# Design review: a minibinder against a DUF403 domain-containing protein

The target was a DUF403 domain-containing protein from Micrococcales.

Target sequence: MLSRIAESLFWIGRYVERADGTARILDVHLERLNHLPLEEQRSVARELLAVMGARPQSEEFGLPELLHALAYDKTSATSIAGSLGAARENARRARETVSSSLWESLNTTYYGLNQHRKDVVGTYRFCNWSWNAPQWSGASRTPR

Starting binder sequence: MKKKKLSEKEKQKLAMRLLEAEREAYEIRAKLSPKLVKGELTEEEAKELKKAMRIVEIISDNDDKSPEELEEAVNE

Here is the predicted structure of the unmutated complex.
Amino acid sequence: MLSRIAESLFWIGRYVERADGTARILDVHLERLNHLPLEEQRSVARELLAVMGARPQSEEFGLPELLHALAYDKTSATSIAGSLGAARENARRARETVSSSLWESLNTTYYGLNQHRKDVVGTYRFCNWSWNAPQWSGASRTPR
Amino acid sequence: MKKKKLSEKEKQKLAMRLLEAEREAYEIRAKLSPKLVKGELTEEEAKELKKAMRIVEIISDNDDKSPEELEEAVNE
């Protein structure tokens, strides 16, 4: 088992990567989905849910339900909100290890997601930044 | 350190490889999903997409595992 600090950084990384991966799917498809006829929207939404490894919970599954499932469902381990919540909680437990910049970014993105439901790109940019941070180059704490 | 089993650096290296594998799977998923929804995937691309989705599923199902336990589950 990794040290407590290194495990926290590993789990933060996993949850951030998951959020980023989900945001990329939405980024690629969302504009087109918003302009499709309703029946096509529902068909594509079901296919994208299958790509994400999930099944529709009802026969009325469509674009609003897809956005809830992929982006805003805080109870889901695989949604953007759920993944960011998990990353944030791990960062909170490891406040000494996580830079103030990373903590602020996780916090801002997490709370901003529900406030700005159309800003999935903002989540994506945050996730890409986190893996270039120097914390991973020094798994043990490095004095500044 | 020599007198301890596998160094912290070796464990960190494993963790990074697992994160990179996950990232690659997510990238393939995002890259191929437009072709999937348009019905334009080749058989080779469909196999590639299915493999990527499988890796993501395995990693997802093991959220509470250490890197060592996760490597065992993925068996890459």

All structures and binding effects described here were predicted by computation, not measured.

## 1. Y26D and I59Y

In the starting binder, Tyr26 on helix 1 lay against target Glu17, Arg18 and Gly21, while the backbone of Ile59 on helix 2 hydrogen-bonded to target Arg14. Together, Y26D and I59Y were predicted to diminish binding greatly, and the variant had no reliable placement. Losing the aromatic ring at position 26 may have been responsible, though neither edit was tested alone.

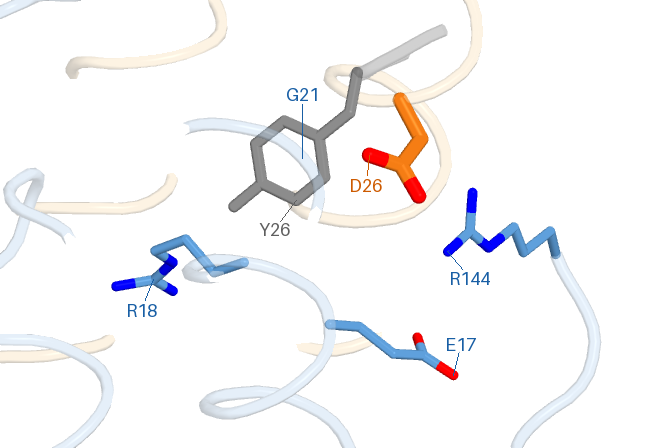
Y26D near target Glu17, Arg18 and Gly21, with the old side chain gray, the new one orange and target residues blue. In every panel, a dashed line is a polar contact in that particular model; the description keeps to bonds found in a majority of the models.

## 2. K65R

K65R changed a binder loop lysine that only grazed target Phe10, Trp11 and Arg14. The variant was a poorer predicted binder than the parent, with an uncertain bound position. The charge was conserved, and such marginal contacts did not explain the loss.

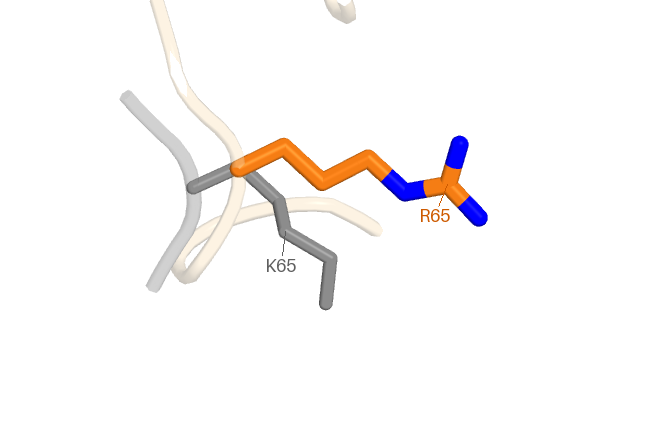
K65R, with no target residue near enough to be drawn.

## 3. L19E, Y26F, R29Y and K65W

Besides Tyr26 and Lys65, this variant replaced binder Leu19, which touched target Phe10, Gly13, Arg14 and Trp136. It also replaced binder Arg29, which hydrogen-bonded to the target's Gly21 backbone and rested on its Ile25, Val51 and Met52. Predicted affinity was far lower, and no dependable complex emerged. A carboxylate near aromatic residues or a bulky ring at position 29 could have fitted badly, but the effects were inseparable.

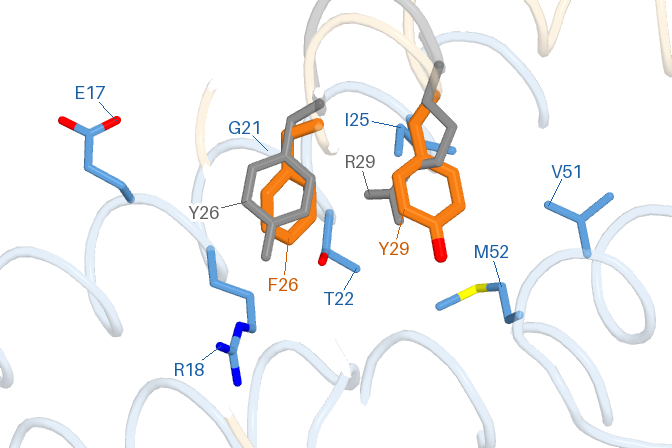
R29Y and Y26F with target Glu17, Arg18, Gly21, Ile25, Val51 and Met52.

## 4. E22W, Y26K, R29I and K65V

Binder Tyr26, Arg29 and Lys65 were edited again, along with Glu22, which sat just within reach of target Arg14 and Arg18. The result was a much poorer predicted binder that could not be placed with confidence. Removing an acid and adding a lysine near those arginines may have created repulsion.

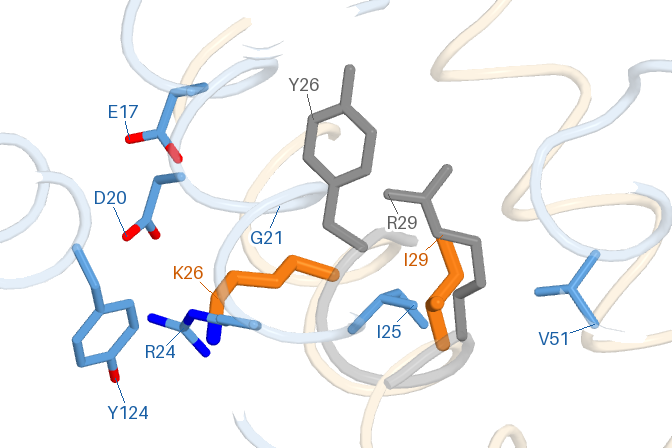
Y26K and R29I laid onto the parent's pose, with target Glu17, Gly21, Arg24, Ile25 and Val51.

## 5. R29H

R29H alone replaced the binder arginine that spanned target Gly21, Ile25, Val51 and Met52. It was predicted to diminish binding sharply, leaving the bound arrangement unresolved. A short, polar ring probably covered this hydrophobic patch less well than the flexible hydrocarbon stem of arginine.

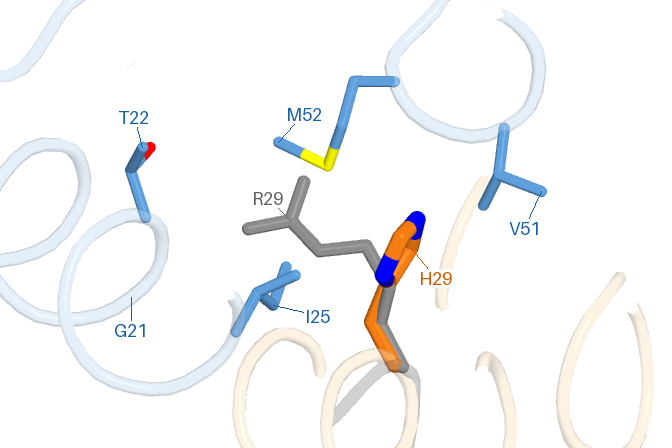
R29H with target Gly21, Thr22, Ile25, Val51 and Met52.

## 6. K38S and L70F

Binder Lys38 brushed target Arg32, and Leu70 on the binder's third helix leaned on target Arg14. With K38S and L70F, predicted affinity was lower. No trustworthy placement was available to show whether the shorter serine or the larger phenylalanine was to blame.

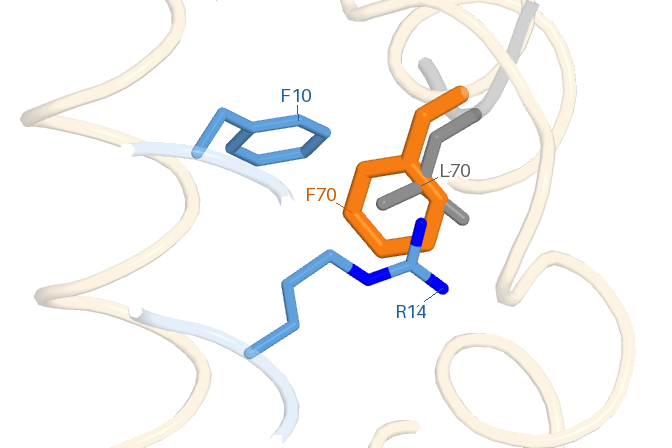
L70F with target Phe10 and Arg14.

## 7. K11Y, V37H, M53L and S60D

Binder Val37 nestled among target His29, Val44, Glu47 and Leu48, and binder Met53 met target Val51. The binder's Lys11 had no lasting contact, and its Ser60 scarcely reached target Arg18. Editing all four gave a far poorer predicted binder with no well-defined complex, so the starting design remained the parent. One plausible cause was a larger, polar histidine in the site that had held valine.

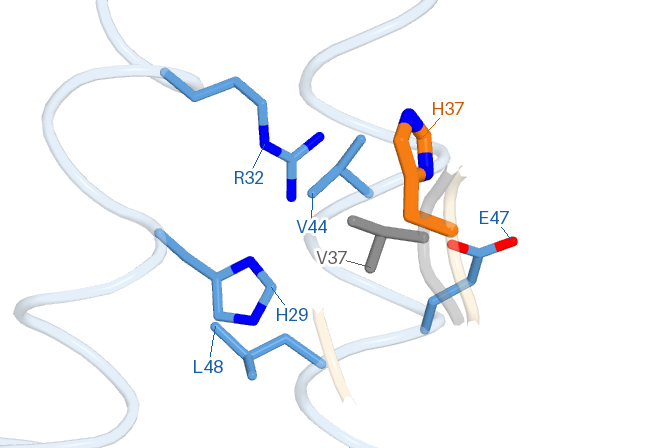
V37H with target His29, Arg32, Val44, Glu47 and Leu48.

## 8. V56D

V56D put an acid on binder helix 2, where Val56 had made no consistent contact with the target. The edit was predicted to boost binding, and this variant became the parent.

Asp56 had no stable contact either, but helix 1 adjusted. Binder Arg29 gained a hydrogen bond to the target's Val51 backbone and binder Ala30 reached target Ile25, while binder Arg23 lost its salt bridge to target Glu17. Longer-range attraction to target Arg14 may have helped, although the direct contacts did not establish a cause.

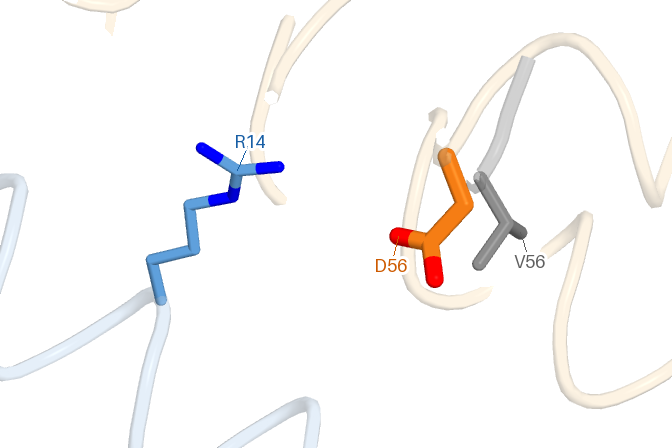
V56D with target Arg14.

## 9. Y26A and R29K

In the new parent, binder Tyr26 covered target Arg18, Gly21 and Met52, and binder Arg29 engaged target Ile25 and Val51. Predicted affinity was much lower after Y26A and R29K, and the binder's position became doubtful. Alanine probably left the tyrosine's site unfilled, though the lysine could also have contributed.

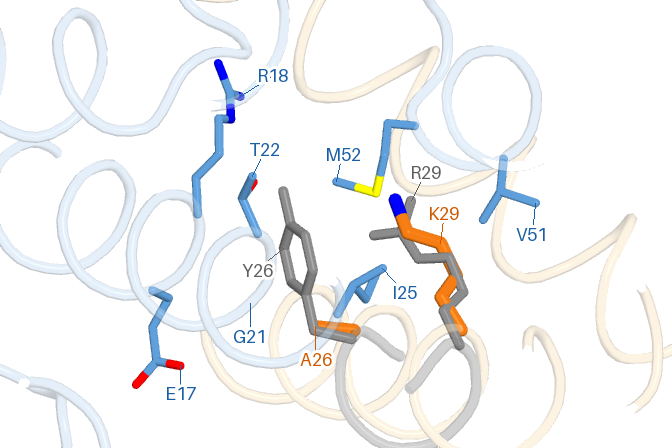
R29K and Y26A with target Arg18, Gly21, Ile25, Val51 and Met52.

## 10. E22R, R29T, A30E and L36M

Binder Glu22 now formed a salt bridge with target Arg14, binder Ala30 sat against target Arg24 and Ile25, and binder Leu36 skimmed target Glu47 and Val51. Replacing these along with Arg29 was predicted to diminish binding severely. No reliable complex was obtained. Among several possible causes, E22R would have turned attraction to target Arg14 into repulsion.

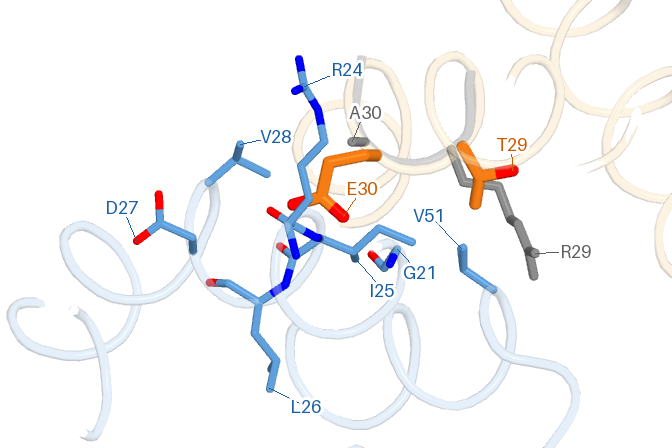
A30E and R29T laid onto the parent's pose, with target Arg24, Ile25, Val28 and Val51.

## 11. L19F, S33T, D63P and P67A

Binder Leu19 still occupied the patch around target Phe10 and Trp136, and binder Ser33 hydrogen-bonded to target His29 and touched Val51. The binder's Asp63 rested on target Trp11, while its Pro67 had no persistent partner. The variant was a much poorer predicted binder, and its docking was uncertain. Crowding at position 19 or a proline-constrained loop might have accounted for this.

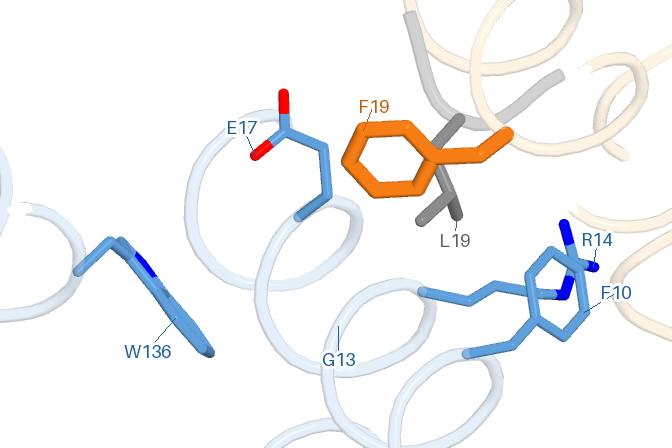
L19F with target Phe10, Gly13, Arg14, Glu17 and Trp136.

## 12. L19G, E20R, S60Q and P67L

This variant removed the binder's Leu19 side chain from that same patch. It also changed binder Glu20 and Pro67, neither in regular contact, and Ser60, at the fringe of target Arg14 and Arg18. Predicted affinity was far higher, and all four edits were carried forward.

Target Trp131 now hydrogen-bonded to the binder's Gly19 backbone, and binder Arg20 lay against this tryptophan and bonded to its backbone. Binder Gln60 hydrogen-bonded to target Arg14 and Arg18, and binder Leu67 covered target Ala6, Glu7 and Phe10. Binder Met16 and Leu18 also picked up target Trp131 and Phe10, respectively. Glycine may have made room for the tryptophan while the longer side chains extended the interface, but no single edit could be credited.

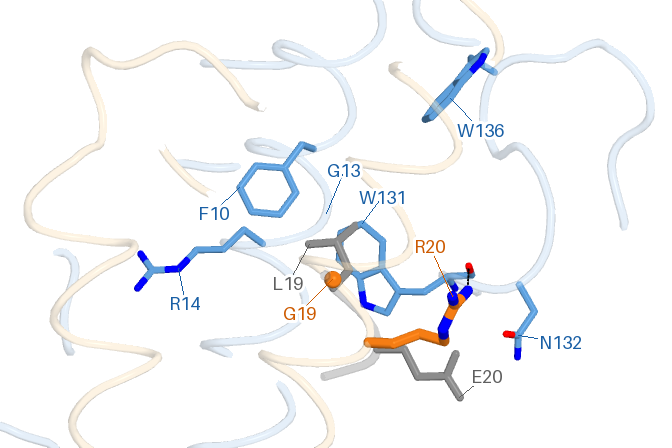
L19G and E20R with target Phe10, Gly13, Arg14, Trp131 and Trp136.

## 13. R20M

R20M replaced the binder arginine that both packed against target Trp131 and bonded to its backbone. Predicted affinity was essentially unchanged, and the parent kept Arg20. Met20 preserved the packing without the hydrogen bond, suggesting that a long side chain was sufficient here, charged or not.

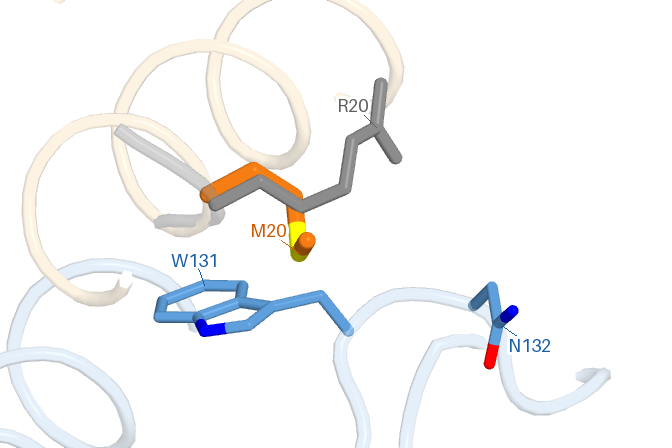
R20M with target Trp131 and Asn132.

## 14. L36M and D56N

By this stage binder Asp56 formed salt bridges with target Arg14 and Arg18, plus a backbone hydrogen bond to the former. Binder Leu36 remained at the edge of target Glu47 and Val51. L36M with D56N was predicted to diminish binding greatly.

Binder Met36 settled on target Val51, which binder Arg29 no longer packed against. Asn56 held no steady contact, and the salt bridge from binder Glu22 to target Arg14 also disappeared. Losing the charge at position 56 seemed the likelier cause, given the earlier V56D result, although disruption by methionine was not excluded.

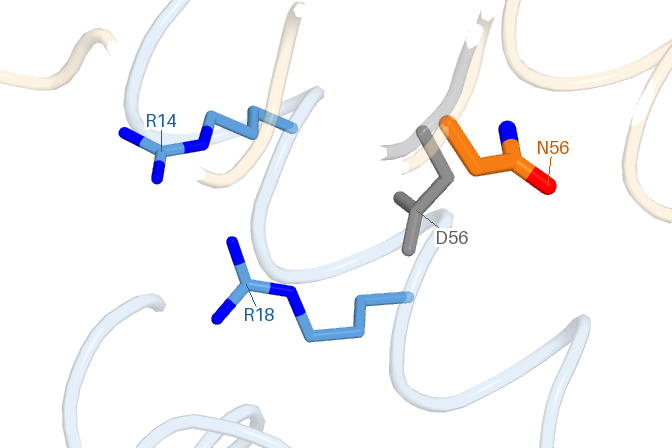
D56N with target Arg14 and Arg18.

## 15. E22N and R29L

Binder Glu22 was paired with target Arg14, and binder Arg29 touched target Val51 and bonded to its backbone. E22N and R29L produced a better predicted binder, which became the parent.

Binder Asn22 held target Arg14 through a hydrogen bond, and binder Tyr26 gained one to the same arginine. Binder Leu29 lay against both target Ile25 and Val51. Leucine plausibly suited this nonpolar patch, though its effect was not isolated. The similar isoleucine had appeared in a much poorer predicted binder, but alongside other edits that included the loss of Tyr26.

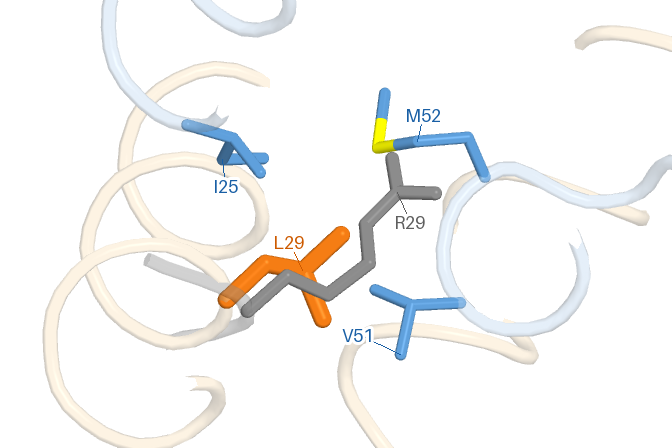
R29L with target Ile25, Val51 and Met52.

## 16. D63S

D63S shortened and neutralized the binder loop residue beside target Trp11. Predicted binding stayed about level, and the edit was not adopted. Ser63 maintained the tryptophan contact, so the negative charge was apparently dispensable here.

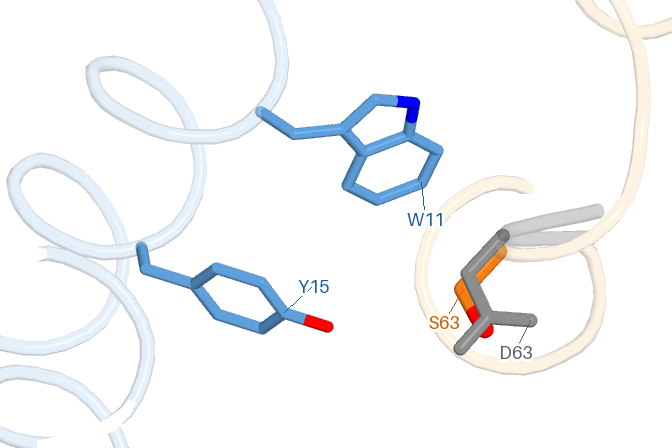
D63S with target Trp11 and Tyr15.

## 17. L18G, L36I, N62S and L70A

Binder Leu18 and Leu70 both pressed against target Phe10, with Leu70 also reaching target Trp11. Binder Leu36 made glancing contact with target Glu47 and Val51, as did binder Asn62 with target Trp11. The variant's predicted affinity was far lower.

The binder shifted: its Ile36 met target Glu47 and its Lys11 reached target Leu9 and Thr97. However, Gly18 hardly engaged the target, Ser62 and Ala70 had no lasting contacts, and binder Ala15 left target Phe10. Trimming the leucines at positions 18 and 70 probably undermined a hydrophobic anchor.

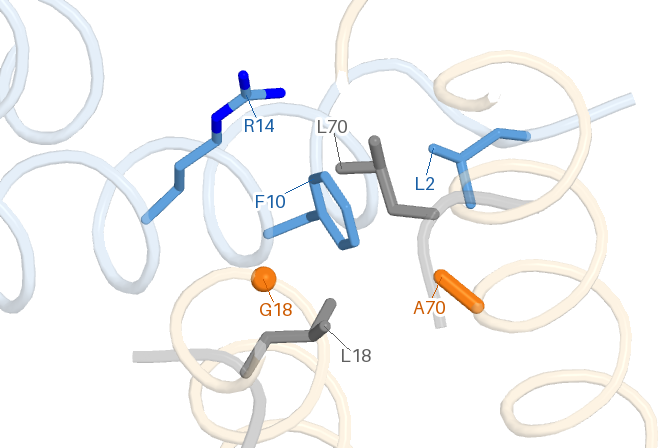
L18G and L70A with target Leu2, Phe10 and Arg14, the parent laid onto the variant's pose.

## 18. L67Y

L67Y replaced the binder leucine lying across target Ala6, Glu7 and Phe10. The variant was a poorer predicted binder and was set aside. Tyr67 only brushed target Glu7, binder Glu8 lost its bond to the target's Ala6 backbone, and binder Leu70 parted from target Trp11. The larger, rigid ring probably could not settle where leucine had.

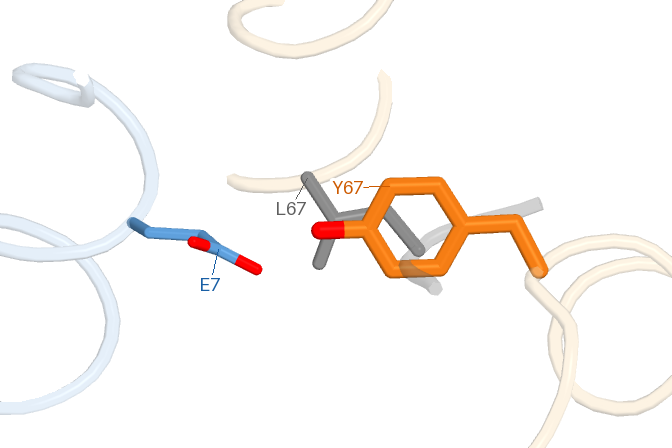
L67Y with target Glu7, the parent laid onto the variant's pose.

## The best design and what the predictions favored

Variant 15 was the best overall, a far better predicted binder than the start, with a confidently modelled interface. It carried L19G, E20R, E22N, R29L, V56D, S60Q and P67L.

Final binder sequence: MKKKKLSEKEKQKLAMRLGRANREAYEILAKLSPKLVKGELTEEEAKELKKAMRIDEIIQDNDDKSLEELEEAVNE

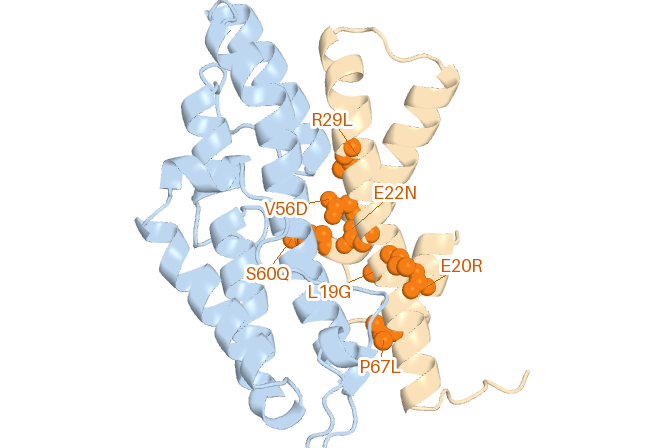
The final complex, with the target pale blue, the binder pale orange and side chains that differ from the start as orange spheres.

The predictions favored aliphatic cover for target Phe10 and Trp11, supplied by binder Ala15, Leu18, Ile59, Leu67 and Leu70. Target Arg14 and Arg18 were best met by an acid at binder position 56, with binder Asn22, Tyr26 and Gln60 hydrogen-bonding to Arg14. Beside target Trp131, the favored combination was glycine at binder position 19 and a long side chain at 20.

Further along binder helix 1, the best arrangement had Tyr26 over target Gly21, Leu29 on target Ile25 and Val51, Ser33 bonded to target His29, and compact Ala30 and Val37. Several of these preferences rested on grouped edits, including that for Tyr26, although every variant lacking it had far lower predicted affinity.

Methionine at binder position 20 and serine at 63 were tolerated. The predictions argued directly against histidine at 29, arginine at 65 and tyrosine at 67, and more tentatively against neutralizing Asp56, replacing Tyr26 or shrinking the leucines around target Phe10.